Side-chain substitutions in a minibinder against the KH-like domain of Der

The target is the KH-like domain of the GTPase Der from Azorhizobium caulinodans: TRIPTNPLNRYLQEATDSHPPPAVSGRRVKIRYMTQPKARPPSFVLFCSRPEALPESYLRYITNGLREAFSLPGVPIRLTLREKG

The starting design is a minibinder of 69 residues: DLYVEARDLIIFLGMIARQHPDDPRIQAVVRRNVRKVRRMIKYGFTLQELVDLIWQFLDAVDEVKEAEQ

Modelled complex:
Amino acid sequence: TRIPTNPLNRYLQEATDSHPPPAVSGRRVKIRYMTQPKARPPSFVLFCSRPEALPESYLRYITNGLREAFSLPGVPIRLTLREKG
Amino acid sequence: DLYVEARDLIIFLGMIARQHPDDPRIQAVVRRNVRKVRRMIKYGFTLQELVDLIWQFLDAVDEVKEAEQ
């Protein structure tokens, strides 16, 4: 099932507000937009400023929250990070 | 599919506008970028062009919000 963009990004805003991404080298990682280009398998693209700075535990926090908020099954979630070019 | 991502971006831009209904600076930023995305969909675009526009939009919204505080 493909999640509509408005509830998806509402979730993203709430998740990052509750648990902000870490500041690395004194600069915060911006996580501001998410989209789901594919429903099967559930595949998401997360737009962030410094994807290499995000710990795996933070990415797990995001994907676990997605699964819970939208009742996704226990199948693997694909998450691709895109950075500012 | 890039077309799906571009259409999702228009929906996201609309969400931002609805969150700030009385802010003419946000409304202007949203309106400008909706036009840009519509032109991309009509005339074609690359992934890098879409990514650049997304970041440009997000930075513009941040600047407006920071100026209000």

The site on the target spans a helix carrying T5, N6 and N9, strands carrying R32, Y33, T35 and F47, and loops that contribute R2, K30, P37 and K84. The binder's first helix lies against the target's helix and its Y33 and T35, while the third helix covers target F47 and the basic residues nearby. All structures here are computed, and the effect of each substitution is judged from a model of the interface, with nothing measured. Each trial alters the current lead, the best design so far, and is compared with it.

The first trial is W55D. Binder W55, in the third helix, rests against target F47, C48, S49, E83 and K84. Predicted binding is reduced, and the starting design remains the current lead. The variant cannot be placed reliably on the target, so its contacts are unknown, but a short, charged aspartate probably cannot cover the surface that the broad indole ring does.

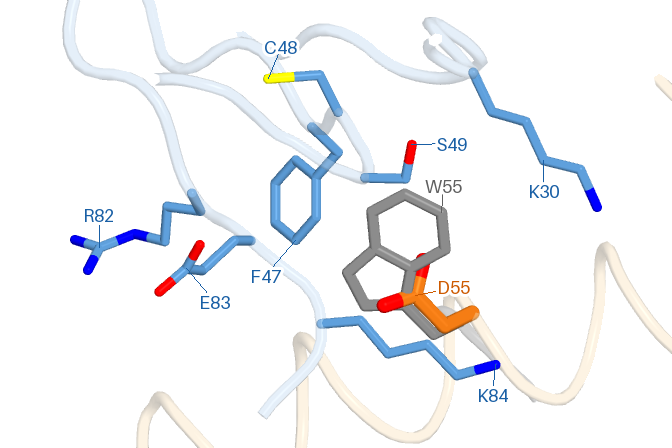
W55D laid onto the earlier design's pose, with the old side chain in gray, the new one in orange and target residues, including F47, C48, E83 and K84, in blue. The close-ups each come from a single predicted structure, whose polar contacts are dashed; the discussion ignores those that don't recur across predictions.

E5M changes a glutamate in the first helix that only grazes target Y33, T35, P37 and V45. The modelled interaction gets much stronger, and this variant becomes the current lead. M5 packs against target T35 and P37. Binder V4 also settles against P37, and binder L58 takes up packing on target Y33 as binder L9 gives it up. The likely reason for the gain is that a flexible, nonpolar side chain suits this largely nonpolar patch, where a carboxylate would be costly to bury.

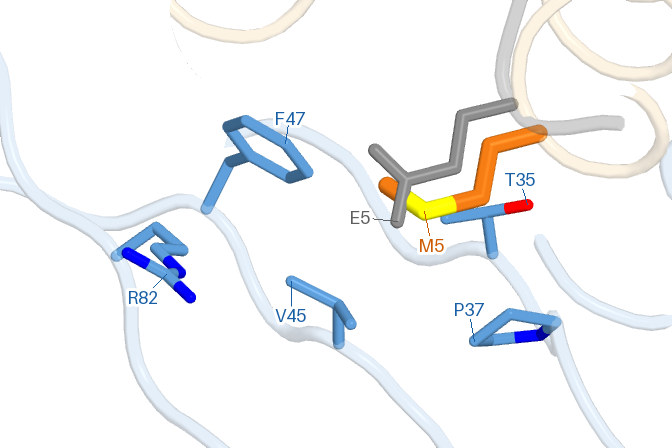
E5M with target T35, P37, V45 and F47.

Further along the first helix, M15N replaces a methionine that lies against target N6. Predicted binding is essentially unchanged, so M15 stays. The asparagine touches N6 as well, and binder F12 adds a contact with target T5. This polar part of the site does not appear to need a long hydrophobic side chain.

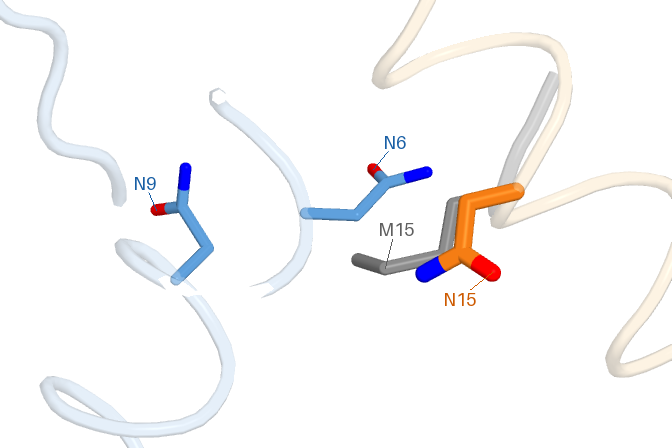
M15N with target N6 and N9.

D62N removes the charge from a third-helix aspartate that forms a salt bridge with target R32. The variant performs about as well as the current lead in silico and is set aside. N62 makes only glancing contact with R32, which suggests that the salt bridge adds little, perhaps because water competes for both charges.

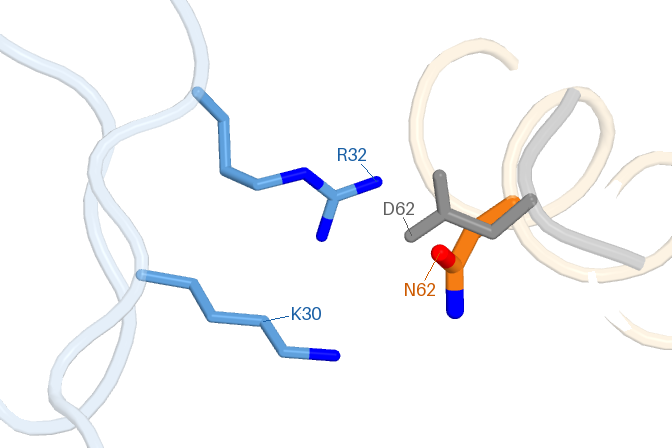
D62N with target K30 and R32.

The next trial is D8W, in the first helix. Binder D8 forms a salt bridge with target R2, hydrogen bonds to target T5 and T35, and packs against T5. The modelled interface deteriorates sharply, and D8 is retained. No dependable pose emerges for the variant. A bulky ring is probably unable to fit this polar spot or reproduce its hydrogen bonds.

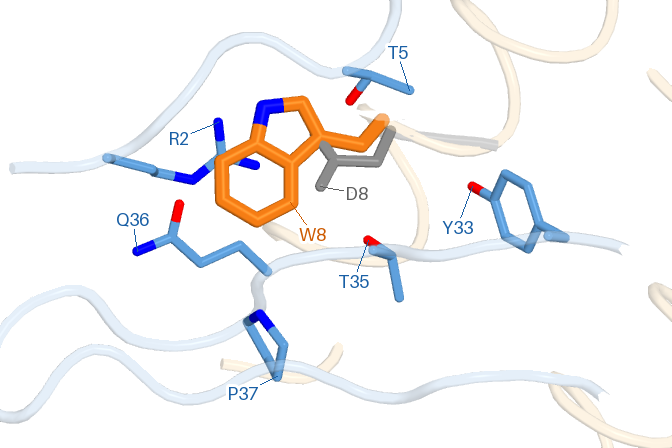
D8W laid onto the earlier design's pose, with target R2, T5, T35 and Q36.

M15E puts a negative charge where the binder's methionine meets target N6. The modelled interaction is about as strong as before, and the current lead stands. E15 keeps the contact with N6, and binder F12 again reaches target T5. Since methionine, asparagine and glutamate fare alike, position 15 seems tolerant of both size and charge.

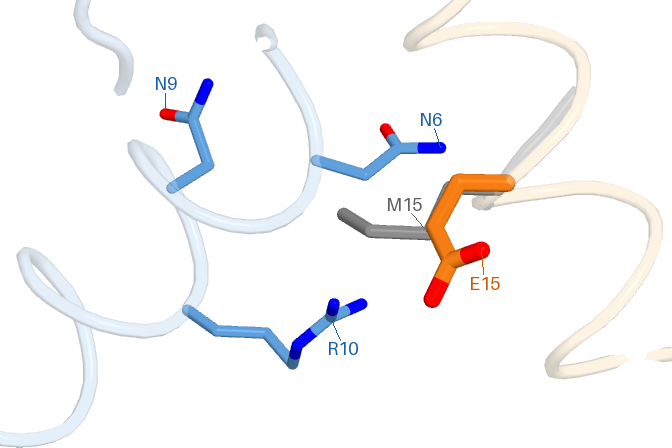
M15E with target N6, N9 and R10.

D8T tries a small polar residue in place of the aspartate that links to target R2, T5 and T35. Predicted binding is much weaker, and the substitution is dropped. The variant's position on the target is too uncertain to read contacts from. Small size and polarity are evidently not enough here: threonine branches close to the backbone, and its hydroxyl may fall short of the partners that aspartate reaches.

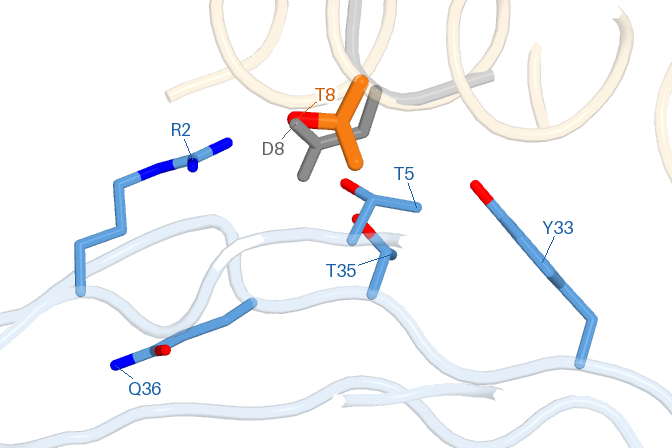
D8T laid onto the earlier design's pose, with target R2, T5, T35 and Q36.

In the third helix, D59P replaces an aspartate that pairs with target K84. The variant underperforms by a wide margin in silico, so D59 stays. P59 has no lasting contact with the target. Proline also lacks the backbone NH that a helix uses for hydrogen bonding, so it may distort the segment carrying binder W55 and L58. This trial cannot separate that effect from the loss of the salt bridge.

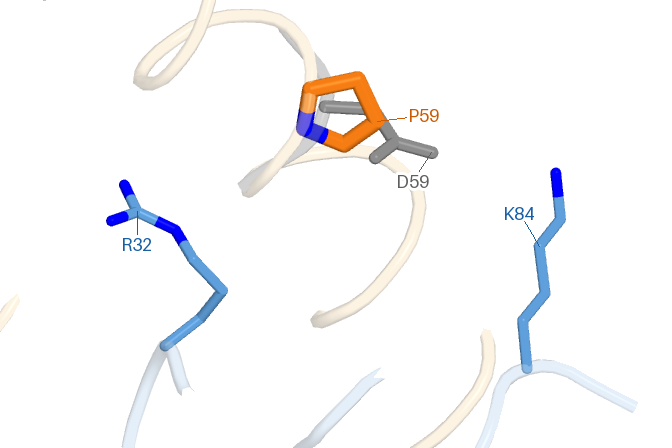
D59P with target R32 and K84.

D62H exchanges the aspartate paired with target R32 for a histidine. Predicted binding is about the same, and the substitution is not carried forward. H62 only brushes R32. As with asparagine, the salt bridge goes at no clear cost, a reminder that a contact seen in a model need not contribute much.

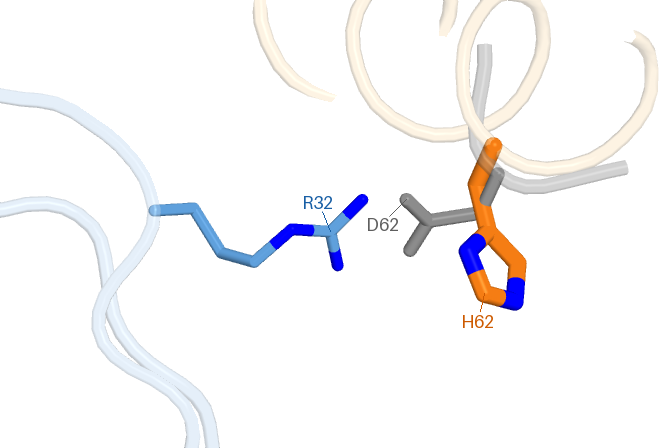
D62H with target R32.

L58Q changes a third-helix leucine that packs against target R32 and Y33 and has a backbone hydrogen bond with R32. The modelled interaction gets much weaker, and the current lead keeps its leucine. Q58 still lies against R32 and hydrogen bonds to its backbone, but no longer packs on Y33. Binder L9 picks up packing and a backbone hydrogen bond with Y33, while binder D59 loses its salt bridge to target K84. Nonpolar cover of the tyrosine from position 58 is probably worth more than the polar contact glutamine offers.

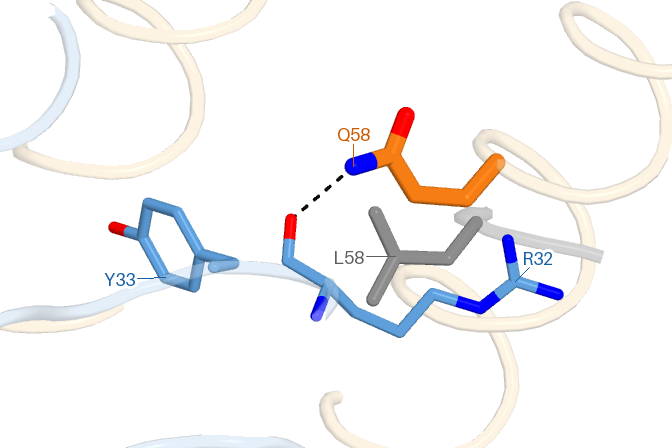
L58Q with target R32 and Y33.

R18N shortens a first-helix arginine that scarcely reaches target N6. The modelled interface neither improves nor deteriorates appreciably, and R18 is kept. N18 makes no consistent contact, although binder L47 now touches target R82. Position 18 seems too peripheral for this exchange to matter.

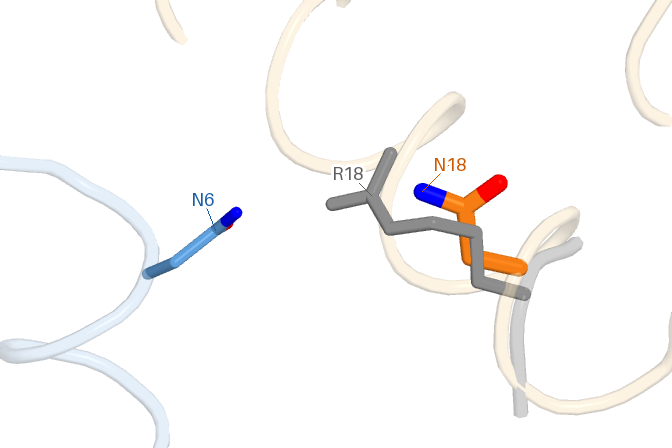
R18N with target N6.

F12Q replaces an aromatic ring in the first helix that sits against target N9 and Y33. Predicted binding is weaker, so F12 stays. Q12 holds on to Y33 but loses N9. The flat, nonpolar ring probably fills the space between the target's helix and strand better than a flexible amide does.

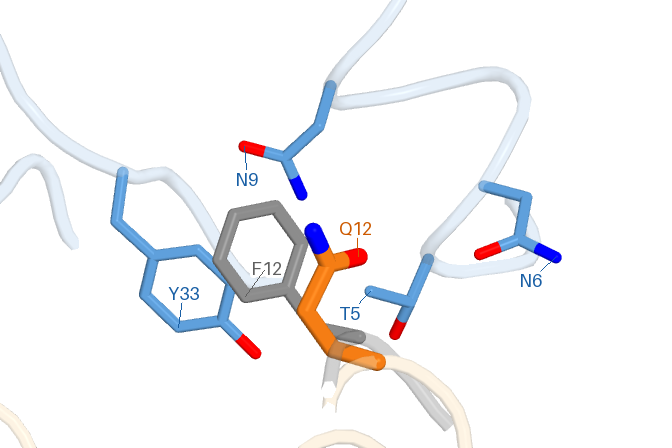
F12Q with target T5, N6, N9 and Y33.

M5R places an arginine where the binder's methionine packs against target T35 and P37. The variant underperforms in silico, and M5 is retained. R5 merely skims P37. Binder V4 loses its packing on P37, binder D8 its hydrogen bond to T35, and binder V51 its packing on target F47. New polar contacts, from binder Q19 to target Q13 and from binder D62 and E66 to target K30, do not make up the difference. With both glutamate and arginine behind methionine, this patch appears to prefer a nonpolar side chain to either charge.

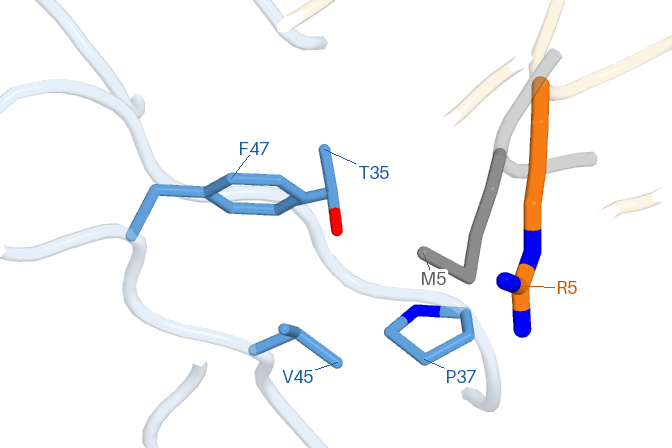
M5R with target T35, P37, V45 and F47.

D52I puts a hydrophobic residue in place of a third-helix aspartate that has no persistent contact with the target. Predicted binding is effectively unchanged, and the current lead stands. I52 does not engage the target either, so its added nonpolar surface presumably has nothing to pack against.

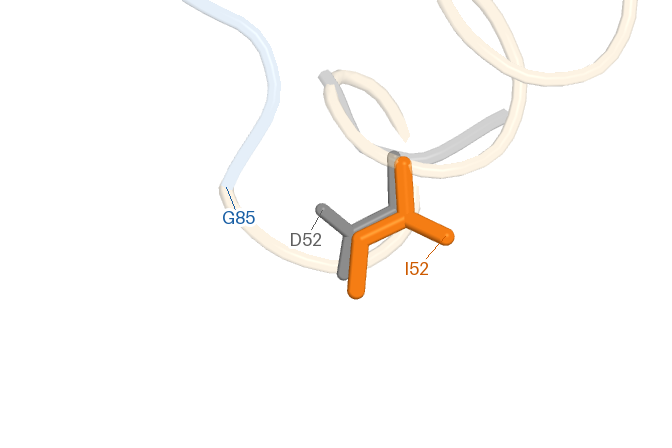
D52I with target G85.

W55N substitutes a small, neutral amide for the tryptophan, which in the current lead contacts target R32, F47, C48, E83 and K84. The modelled interface deteriorates, and W55 stays. N55 hydrogen bonds to the backbone of E83 and touches K84, and binder D62 gains a salt bridge with target K30, but position 55 no longer packs on R32, F47 or C48. Aspartate and asparagine both fall behind, which points to the missing ring, more than to charge, as the cause.

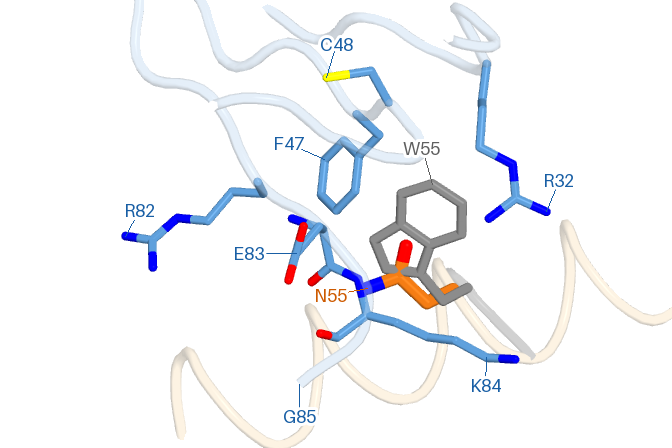
W55N with target R32, F47, C48, E83 and K84.

L58F brings an aromatic ring to the position where leucine lies against target R32 and Y33. Predicted binding is improved, and the variant, which also carries M5, becomes the current lead. F58 packs against the same residues without the backbone hydrogen bond to R32, and binder L9 regains its packing on Y33. A larger, flat nonpolar face probably covers the arginine and tyrosine better, a reading that also fits the result with glutamine.

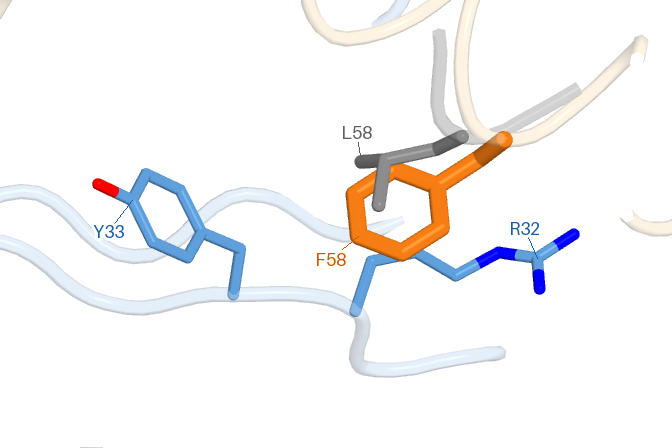
L58F with target R32 and Y33.

D8N converts the carboxylate that pairs with target R2 and hydrogen bonds to target T5 and T35 into an amide. The variant outperforms the current lead in silico and takes its place. N8 gives up the salt bridge and the packing on T5, keeps the hydrogen bonds to T5 and T35, and adds one to the backbone of target Q36. Binder I11 now packs against T5. Asparagine has nearly the shape of aspartate but can donate hydrogen bonds as well as accept them, so geometry seems to count for more here than charge.

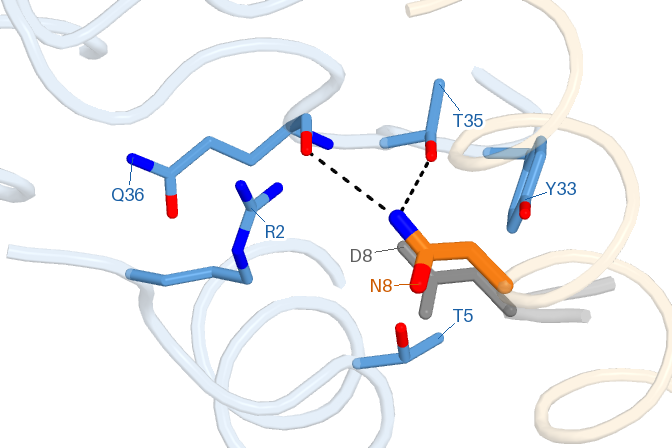
D8N with target R2, T5, T35 and Q36.

N8M swaps that amide, with its hydrogen bonds to target T5, T35 and Q36, for a longer nonpolar side chain. Predicted binding is greatly reduced, and N8 is kept. The model finds no trustworthy placement for this variant. Methionine cannot supply the same hydrogen bonds, and together with tryptophan and threonine it suggests that position 8 needs a polar group at just the reach of aspartate or asparagine.

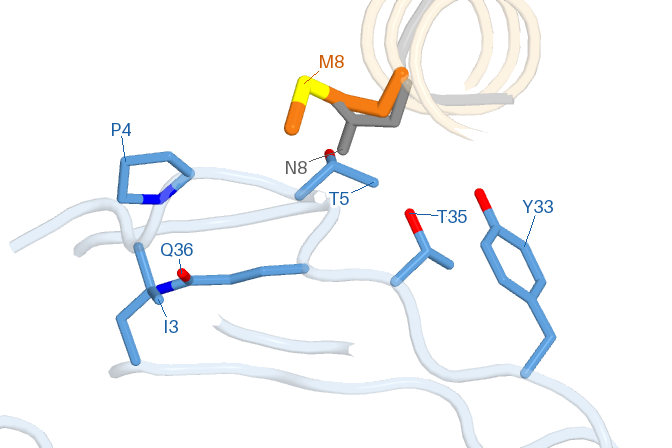
N8M laid onto the earlier design's pose, with target T5, Y33, T35 and Q36.

The best design overall carries E5M, D8N and L58F. Its interface is modelled with confidence, and its predicted binding is much stronger than that of the starting design. Its sequence is: DLYVMARNLIIFLGMIARQHPDDPRIQAVVRRNVRKVRRMIKYGFTLQELVDLIWQFFDAVDEVKEAEQ

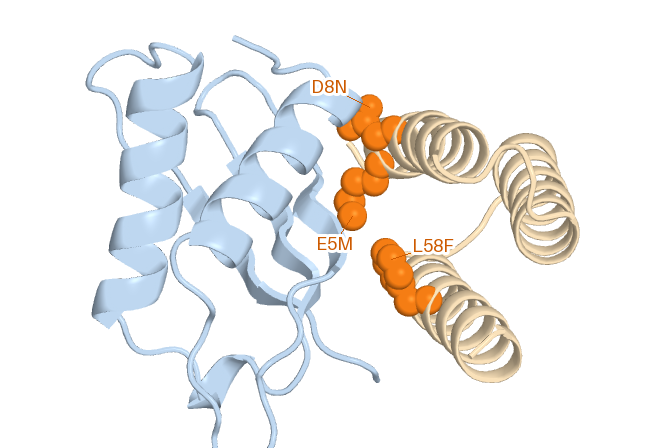
The whole final complex, with the target in pale blue, the binder in pale orange and the side chains changed by E5M, D8N and L58F as orange spheres.

Against this target, the predictions favor nonpolar packing around a precisely fitted polar residue. On the binder's first helix, they favor methionine at position 5 against target T35 and P37, asparagine at position 8 to hydrogen bond with target T5, T35 and the Q36 backbone, and phenylalanine at position 12 against target N9 and Y33. On the third helix, they favor large aromatic side chains: tryptophan at position 55 over target F47 and its neighbors, and phenylalanine at position 58 against target R32 and Y33. Aspartate at position 59, paired with target K84, is worth keeping, though it is compared only with proline.

Binder positions 15, 18, 52 and 62 accept the substitutions tried with little predicted effect. The changes to avoid, by these predictions, are a charge at position 5, a bulky, nonpolar or beta-branched residue at position 8, smaller polar side chains in place of the rings at positions 12, 55 and 58, and proline at position 59 within the third helix.